# Editing a minibinder against a DUF4286 protein

The target is a DUF4286 domain-containing protein from Flavobacteriales.

Target sequence: MFIHNITTNVDESVVNDWLDWMHQTQIPAIMETGKFLSVKLCEVLVKEDLGGVTFAVQLTAETKEKLSSYLTDHSYKFKEAEMKLFNGKFGTFTTELKVISEYNH

Starting binder sequence: MSDSSLEIILSEEITDDDGDKYRLVLYKIGPNSAKVRIYDEDGNLAMRARLEWSGDQLEQILAVFKEIALEYLEARKR

Backbone model:
């Protein structure tokens, strides 16, 4: 399994609007692509007060091919949608992860 | 596209809590996007990510990235 990890710092003035939009519109639309098994939306507990609120969106794909297909064919539309609504109020960085193991109790 | 063909926006030295030094480099890939790479003092790639921002938020997201990156690099040594 592979994780597309998206870390976004959101300006305090729009955090509630951004979260509402993520829950109601963006995450449902990303899942509709059929490329991901699941998503986790988390707040990143940063050590320093750097301003804004930092979130991690973890999109889990079953295969690298599905993740690559999403990145090539779909991701730009979701980036444009975020820019249209929240321009000047956020920054993001992305990392690609391969799941090596998962342990459960 | 290879990193050697990309414009460098920023190159700076960053230091972790143990005093170890790294070279952080931003390579421009668009008006509001960059590749970020962190090299250790031997010049080996220690971390990479893709950075995107809106408006004037580059400095803000870079500060967040540095904190997360340095925590990871410190933890990996132990």
């Amino acid at each position: 399994m592979f994780i597309h990890n998206i870390t976004t710092n959101v300006d305090e003035s729009v955090v509630n609007d951004w979260l509402d939009w993520m829950h109601q519109t963006q995450i449902p639309a990303i899942m509709e692509t059929g490329k991901f098994l699941s998503v986790k939306l988390c707040e990143v507990l940063v050590k320093e007060d750097l301003g804004g609120v930092t979130f991690a969106v973890q999109l889990t794909a079953e295969t690298k091919e599905k993740l690559s297909s999403y990145l090539t064919d779909h991701s730009y539309k979701f980036k444009e949608a975020e820019m249209k609504l929240f321009n000047g109020k956020f920054g993001t960085f992305t990392t690609e992860l391969k799941v090596i193991s998962e342990y459960n109790h | 596209m290879s990193d050697s063909s990309l414009e460098i926006i920023l190159s700076e030295e960053i230091t972790d809590d143990d005093g170890d030094k790294y070279r952080l480099v931003l390579y421009k890939i668009g008006p509001n996007s960059a590749k970020v790479r962190i090299y250790d003092e031997d010049g080996n790639l220690a971390m990479r990510a893709r950075l995107e921002w809106s408006g004037d938020q580059l400095e803000q997201i870079l500060a967040v990235f540095k904190e997360i990156a340095l925590e990871y690099l410190e933890a990996r040594k132990r």

All structures and binding effects here are model predictions, and experiments might show otherwise.

## The strand edge and adjoining loop

Problem: Binder loop residue Ser54 packs against target Met83, Asn87 and Phe90 and hydrogen-bonds to the target's Gly88–Phe90 backbone. What does Ser54Thr do?

Solution: The variant underperforms the starting design in silico. Threonine keeps the same contacts, so they leave the result unexplained; its branched side chain may fit awkwardly.

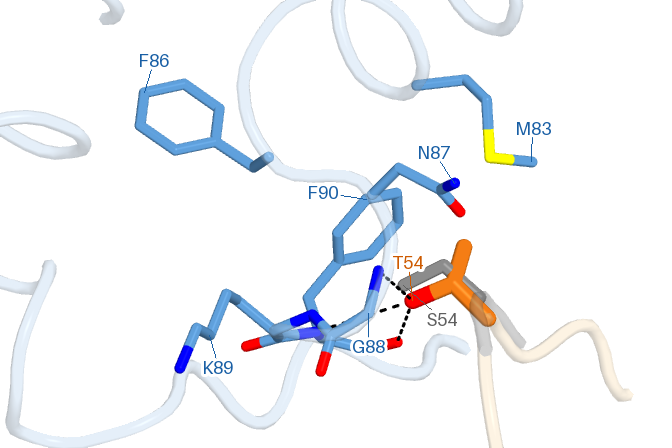
Ser54Thr near target Met83, Asn87 and Phe90, with the old side chain gray, the new one orange and target residues blue. These views use one predicted model apiece and draw its polar contacts as dashes; the discussion ignores those that don't recur across predictions.

Problem: Binder Arg50, on strand 4, pairs its backbone with target Thr94 and lies near the similarly charged target Lys79. How does Arg50His fare?

Solution: The edit is predicted to be neutral. Backbone pairing persists and the like-charge contact disappears, suggesting that repulsion costs little here.

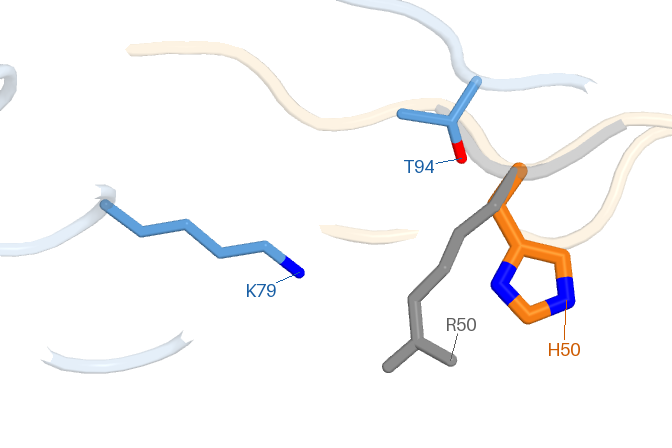
Arg50His with target Lys79 and Thr94.

## The helix and strand contacts

Problem: Binder strand residue Trp53 grazes target Met83, Phe90 and Gly91, while helix residue Gln60 hydrogen-bonds to target Asn9 and the Leu50 and Gly51 backbone. What follows from Trp53Tyr/Gln60Leu?

Solution: Computed binding goes down. Tyr53 remains peripheral, and Leu60 rests against target Asn9 and Leu50 without hydrogen bonds. Losing those bonds may matter, though neither edit is isolated.

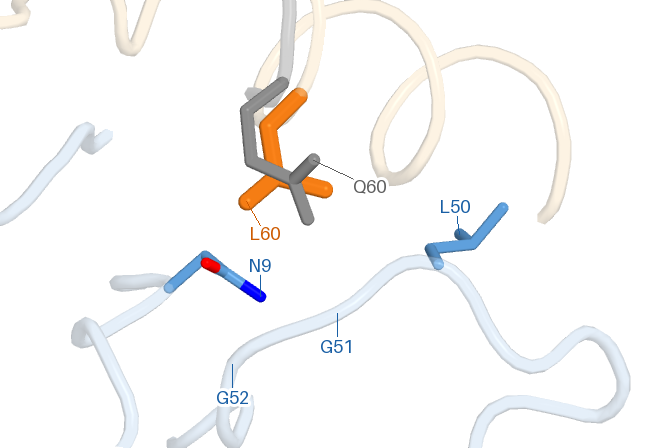
Gln60Leu with target Asn9, Leu50 and Gly51.

Problem: Further along the binder helix, Glu67 lies against target Val46, Lys47, Glu48 and Leu50, with hydrogen bonds to that loop's backbone. How does Gln60Asp/Glu67Ala rank?

Solution: It ranks worse. Asp60 makes no lasting contact and Ala67 only brushes the loop, so both may be too short.

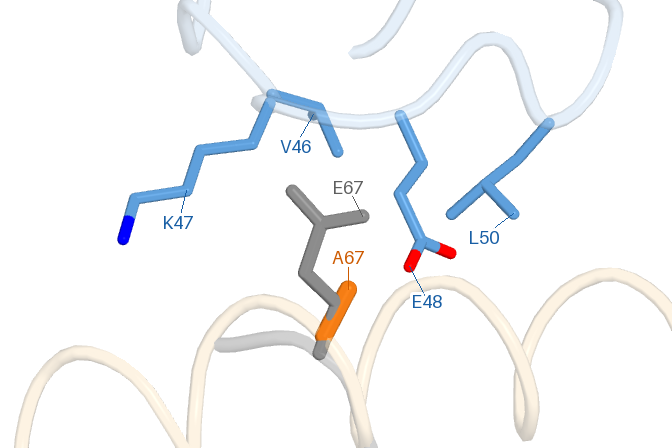
Glu67Ala with target Val46, Lys47, Glu48 and Leu50.

Problem: Binder strand residue Glu52 packs and forms a salt bridge with target Lys79, and pairs its backbone with target Thr92. Loop residue Asp56 has no steady partner. What about Glu52Asp/Asp56Asn?

Solution: The rank is essentially unchanged. Asp52 loses the packing but keeps the bridge and pairing, which may suffice. Asn56 stays uninvolved.

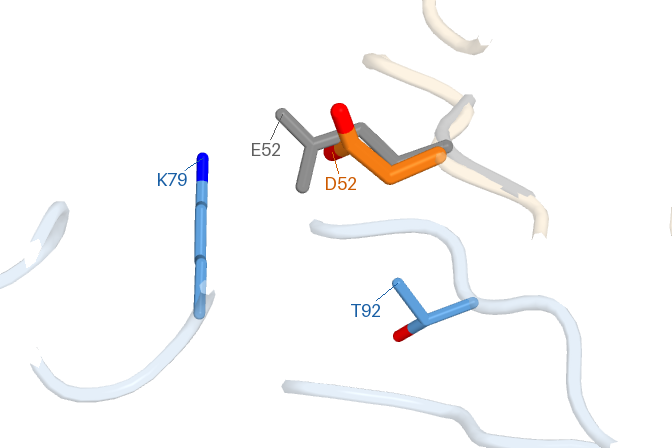
Glu52Asp with target Lys79 and Thr92.

## Around target Phe90

Problem: Binder Ser54 offers a hydroxyl to the target's Gly88–Phe90 backbone. What happens with Ser54Ile?

Solution: The edit is predicted to be strongly deleterious, and the binder cannot be placed reliably. Isoleucine shares threonine's branching at the beta carbon and also lacks a hydroxyl, plausibly compounding a poor fit.

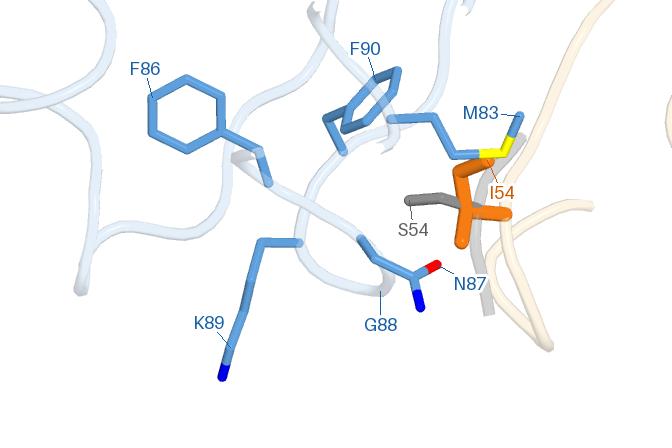
Ser54Ile with target Met83 and Phe86–Phe90.

Problem: Next to binder Gln60, which bonds to target Asn9, Ile61 packs against target Gly91, Thr92 and Phe93. How does Gln60Arg/Ile61Lys perform?

Solution: It greatly outperforms the starting design in silico and becomes the parent sequence. Arg60 has no stable contact. Lys61 hydrogen-bonds to target Asn9, forms a salt bridge with Asp11 and lies along Phe90 and Gly91. Binder Val36, Met47 and Ala49 now meet target Phe93, replacing binder Leu51. Lysine's long stem and charged tip seem suited to this mixed surface, although the gain belongs to the pair.

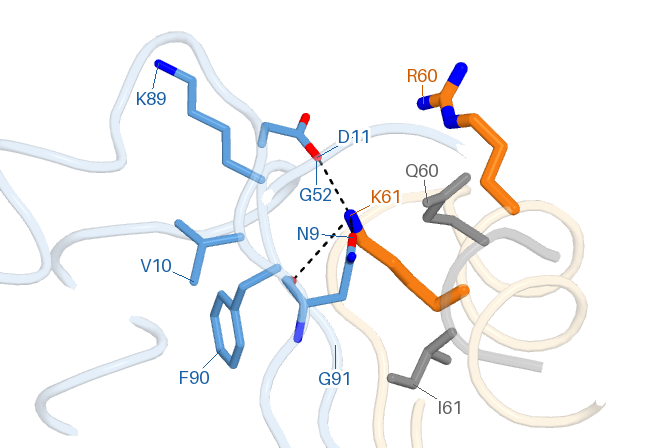
Gln60Arg/Ile61Lys with target Asn9, Asp11, Phe90 and Gly91.

## The target's sheet and its rim

Problem: Binder helix residue Phe65 now covers target Thr7, Asn9 and Gly91–Phe93, while Glu52 bridges to target Lys79. What does Glu52Lys/Phe65Gln do?

Solution: Computed binding falls sharply, and no trustworthy pose emerges. Losing the aromatic ring, reversing the charge, or both could be responsible.

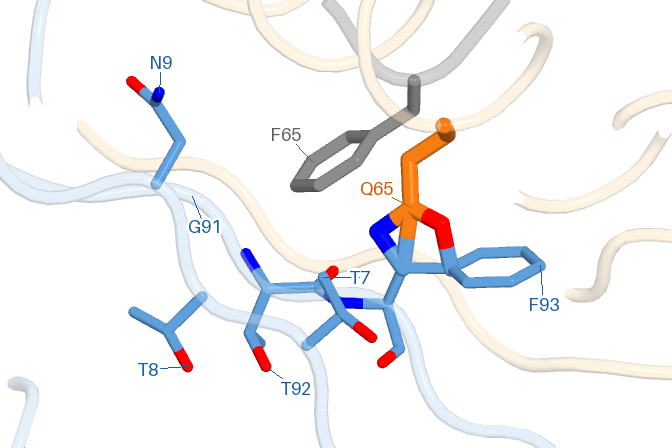
Phe65Gln with target Thr7, Asn9 and Gly91–Phe93.

Problem: Binder loop residue Gln57 hydrogen-bonds to target Asp11 and the Gly88 and Phe90 backbone. Helix residue Glu71 rests on target Lys47. How does Gln57Asp/Glu71Asp compare?

Solution: The variant ranks worse than the parent sequence. Asp71 gains a salt bridge to Lys47, but Asp57 loses the hydrogen bonds and sits near the negative Asp11, which probably outweighs it.

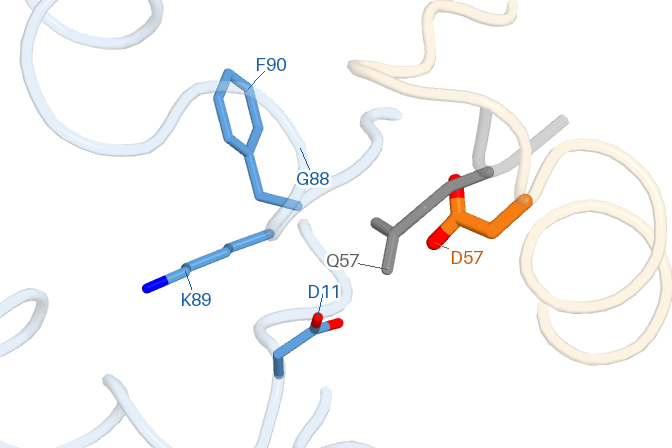
Gln57Asp with target Asp11, Gly88 and Phe90.

Problem: Binder Lys61 reaches target Asn9 and Asp11, and Glu71 touches target Lys47. What is the effect of Lys61His/Glu71Ile?

Solution: The pair is predicted to be highly deleterious. His61 bonds to the target's Phe90 and Gly91 backbone but gives up the Asn9 hydrogen bond and Asp11 bridge, while Ile71 loses contact. The missing positive charge is a plausible cause, though not isolated.

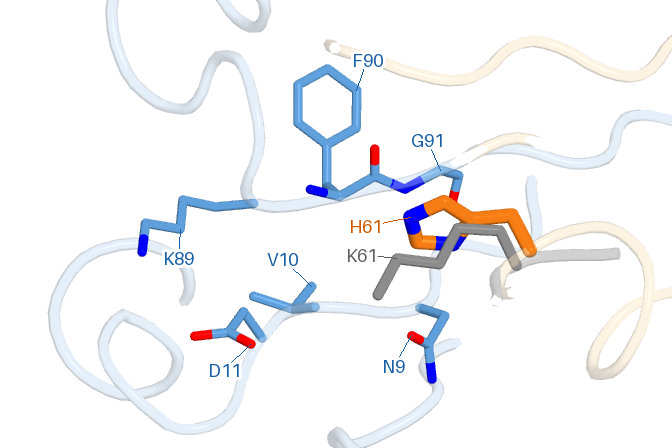
Lys61His with target Asn9, Asp11, Phe90 and Gly91.

Problem: Binder loop residue Asp17 forms a salt bridge with target Lys47, and Phe65 spans the target's sheet. How does Asp17Glu/Phe65Val fare?

Solution: It underperforms badly in silico. Glu17 preserves the bridge, whereas Val65 reaches only target Phe93, making lost packing the likelier explanation.

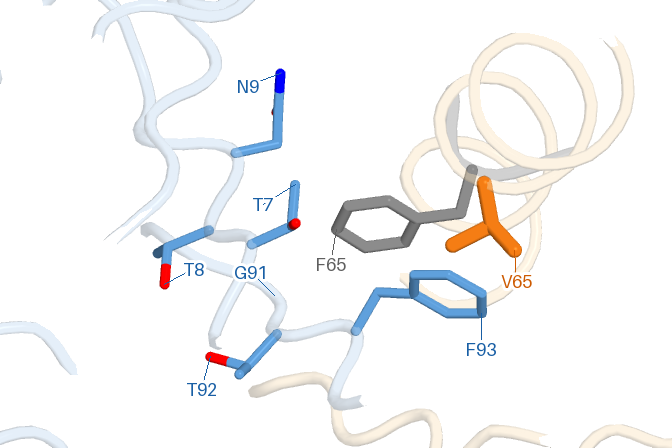
Phe65Val with target Thr7, Asn9 and Gly91–Phe93.

## Target Asp11 and the Gly88 loop

Problem: Binder Ser54 bonds to the target's Gly88–Phe90 backbone, and Lys61 to target Asn9 and Asp11. What comes of Ser54His/Lys61Arg?

Solution: Computed binding holds about level. Arg61 keeps both polar links. His54 loses target Met83 and Lys89 but still bonds to the Gly88 and Phe90 backbone. Unless the edits offset each other, position 54 seems to tolerate bulk better than beta branching.

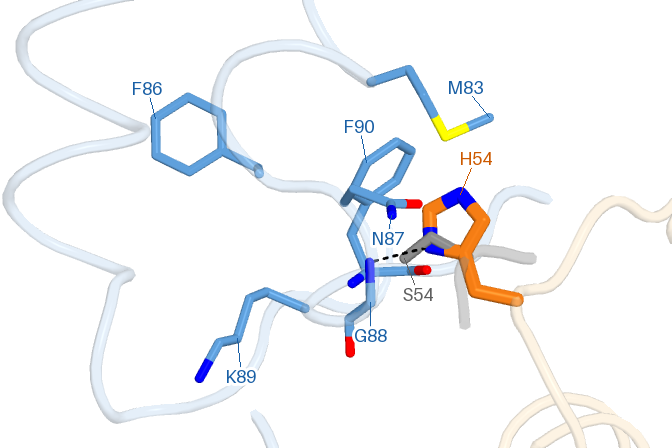
Ser54His with target Met83 and Phe86–Phe90.

Problem: The amide of binder Gln57 sits between target Asp11 and the Gly88 and Phe90 backbone, with hydrogen bonds to each. How does Gln57Met rank?

Solution: Much worse. Methionine merely grazes Asp11 and Gly88, suggesting that similar length cannot replace hydrogen bonding.

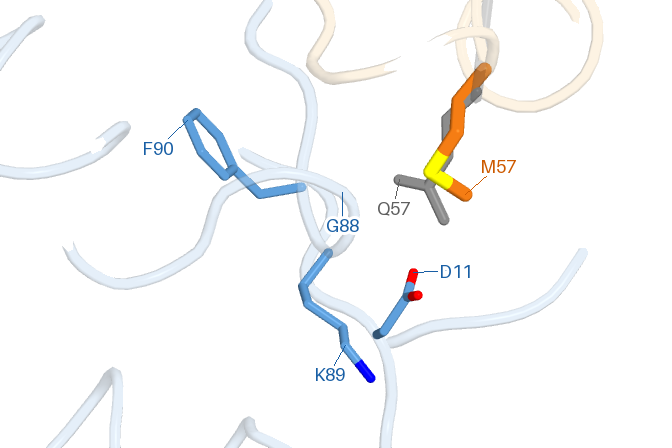
Gln57Met with target Asp11, Gly88 and Phe90.

Problem: With binder Gln57 making those same bonds in the parent sequence, what does Gln57Asn do?

Solution: The edit is predicted to be beneficial, and this variant becomes the parent sequence. Asn57 drops the bond to target Asp11 but keeps those to the Gly88 and Phe90 backbone. No added contact explains the gain; a shorter amide may be easier to hold in place.

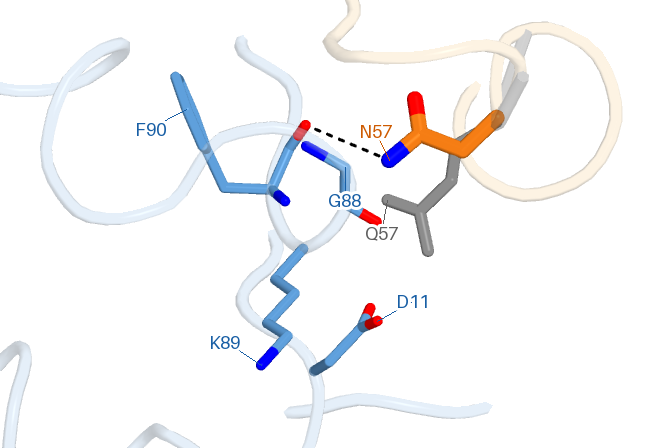
Gln57Asn with target Asp11, Gly88 and Phe90.

## Target Phe93 and the paired strand

Problem: Binder Phe65 lies across target Thr7, Asn9 and Gly91–Phe93. What happens with Phe65Glu?

Solution: Computed binding drops steeply. Glu65 touches only Phe93 and brings charge to a largely nonpolar contact. This lone edit supports the idea that losing the ring also hurt the glutamine and valine variants.

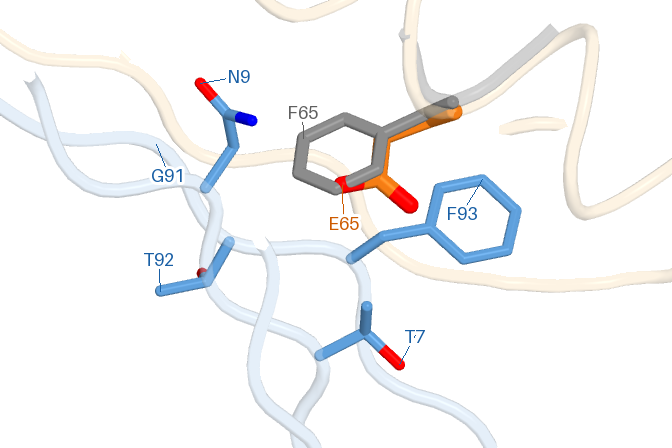
Phe65Glu with target Thr7, Asn9 and Gly91–Phe93.

Problem: Binder Ala49, on strand 4, packs against target Phe93. How does Ala49Gly perform?

Solution: It underperforms in silico. Glycine only skims target Phe93–Thr95; removing the methyl group probably leaves a gap and may loosen the strand.

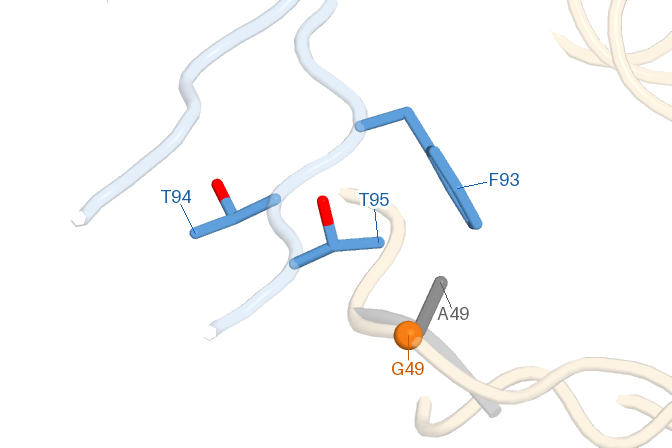
Ala49Gly with target Phe93, Thr94 and Thr95.

Problem: Binder Glu52 forms a salt bridge with target Lys79 and hydrogen-bonds to Thr92. What does Glu52Arg do?

Solution: It is predicted to be neutral, so the parent sequence stays. Arg52 keeps the backbone pairing, packs on target Lys79, Phe90 and Thr92, and bridges to Glu82 instead. Having partners of both signs nearby probably lets this site accept either charge.

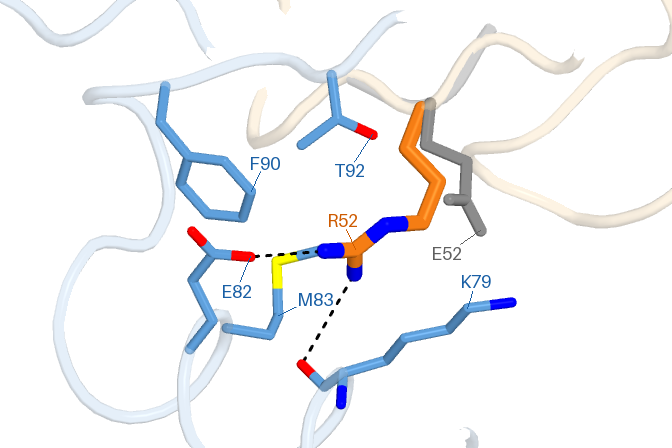
Glu52Arg with target Lys79, Glu82, Phe90 and Thr92.

## What this target wants

The best design carries Gln57Asn/Gln60Arg/Ile61Lys and ranks far better than the start, with a confidently predicted interface.

Final binder sequence: MSDSSLEIILSEEITDDDGDKYRLVLYKIGPNSAKVRIYDEDGNLAMRARLEWSGDNLERKLAVFKEIALEYLEARKR

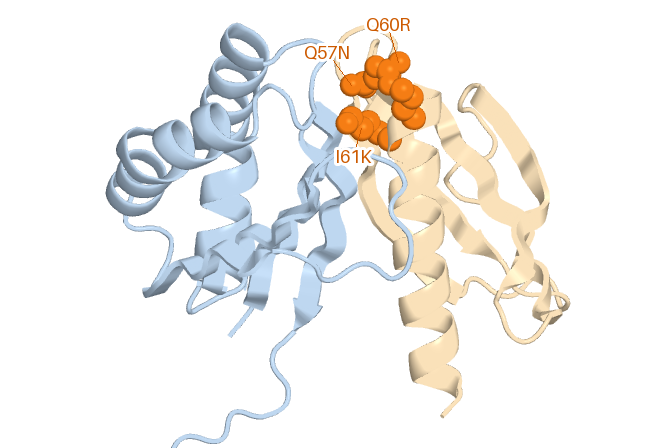
The final complex, with the target pale blue, the binder pale orange and side chains that differ from the start as orange spheres.

The predictions favor a binder strand paired with target Thr92 and Thr94 through binder positions 52 and 50, where side chains can vary. They favor nonpolar cover for target Phe93, with phenylalanine at binder position 65 and alanine rather than glycine at 49, joined by binder Val36 and Met47.

At the polar rim, they favor a long, positive side chain at binder position 61 to reach target Asn9 and Asp11. Serine at 54 and a short, neutral amide at 57 suit the target's Gly88–Phe90 backbone. On this evidence, avoid beta branching at 54, acidic or nonpolar residues at 57, and smaller or polar replacements for the ring at 65.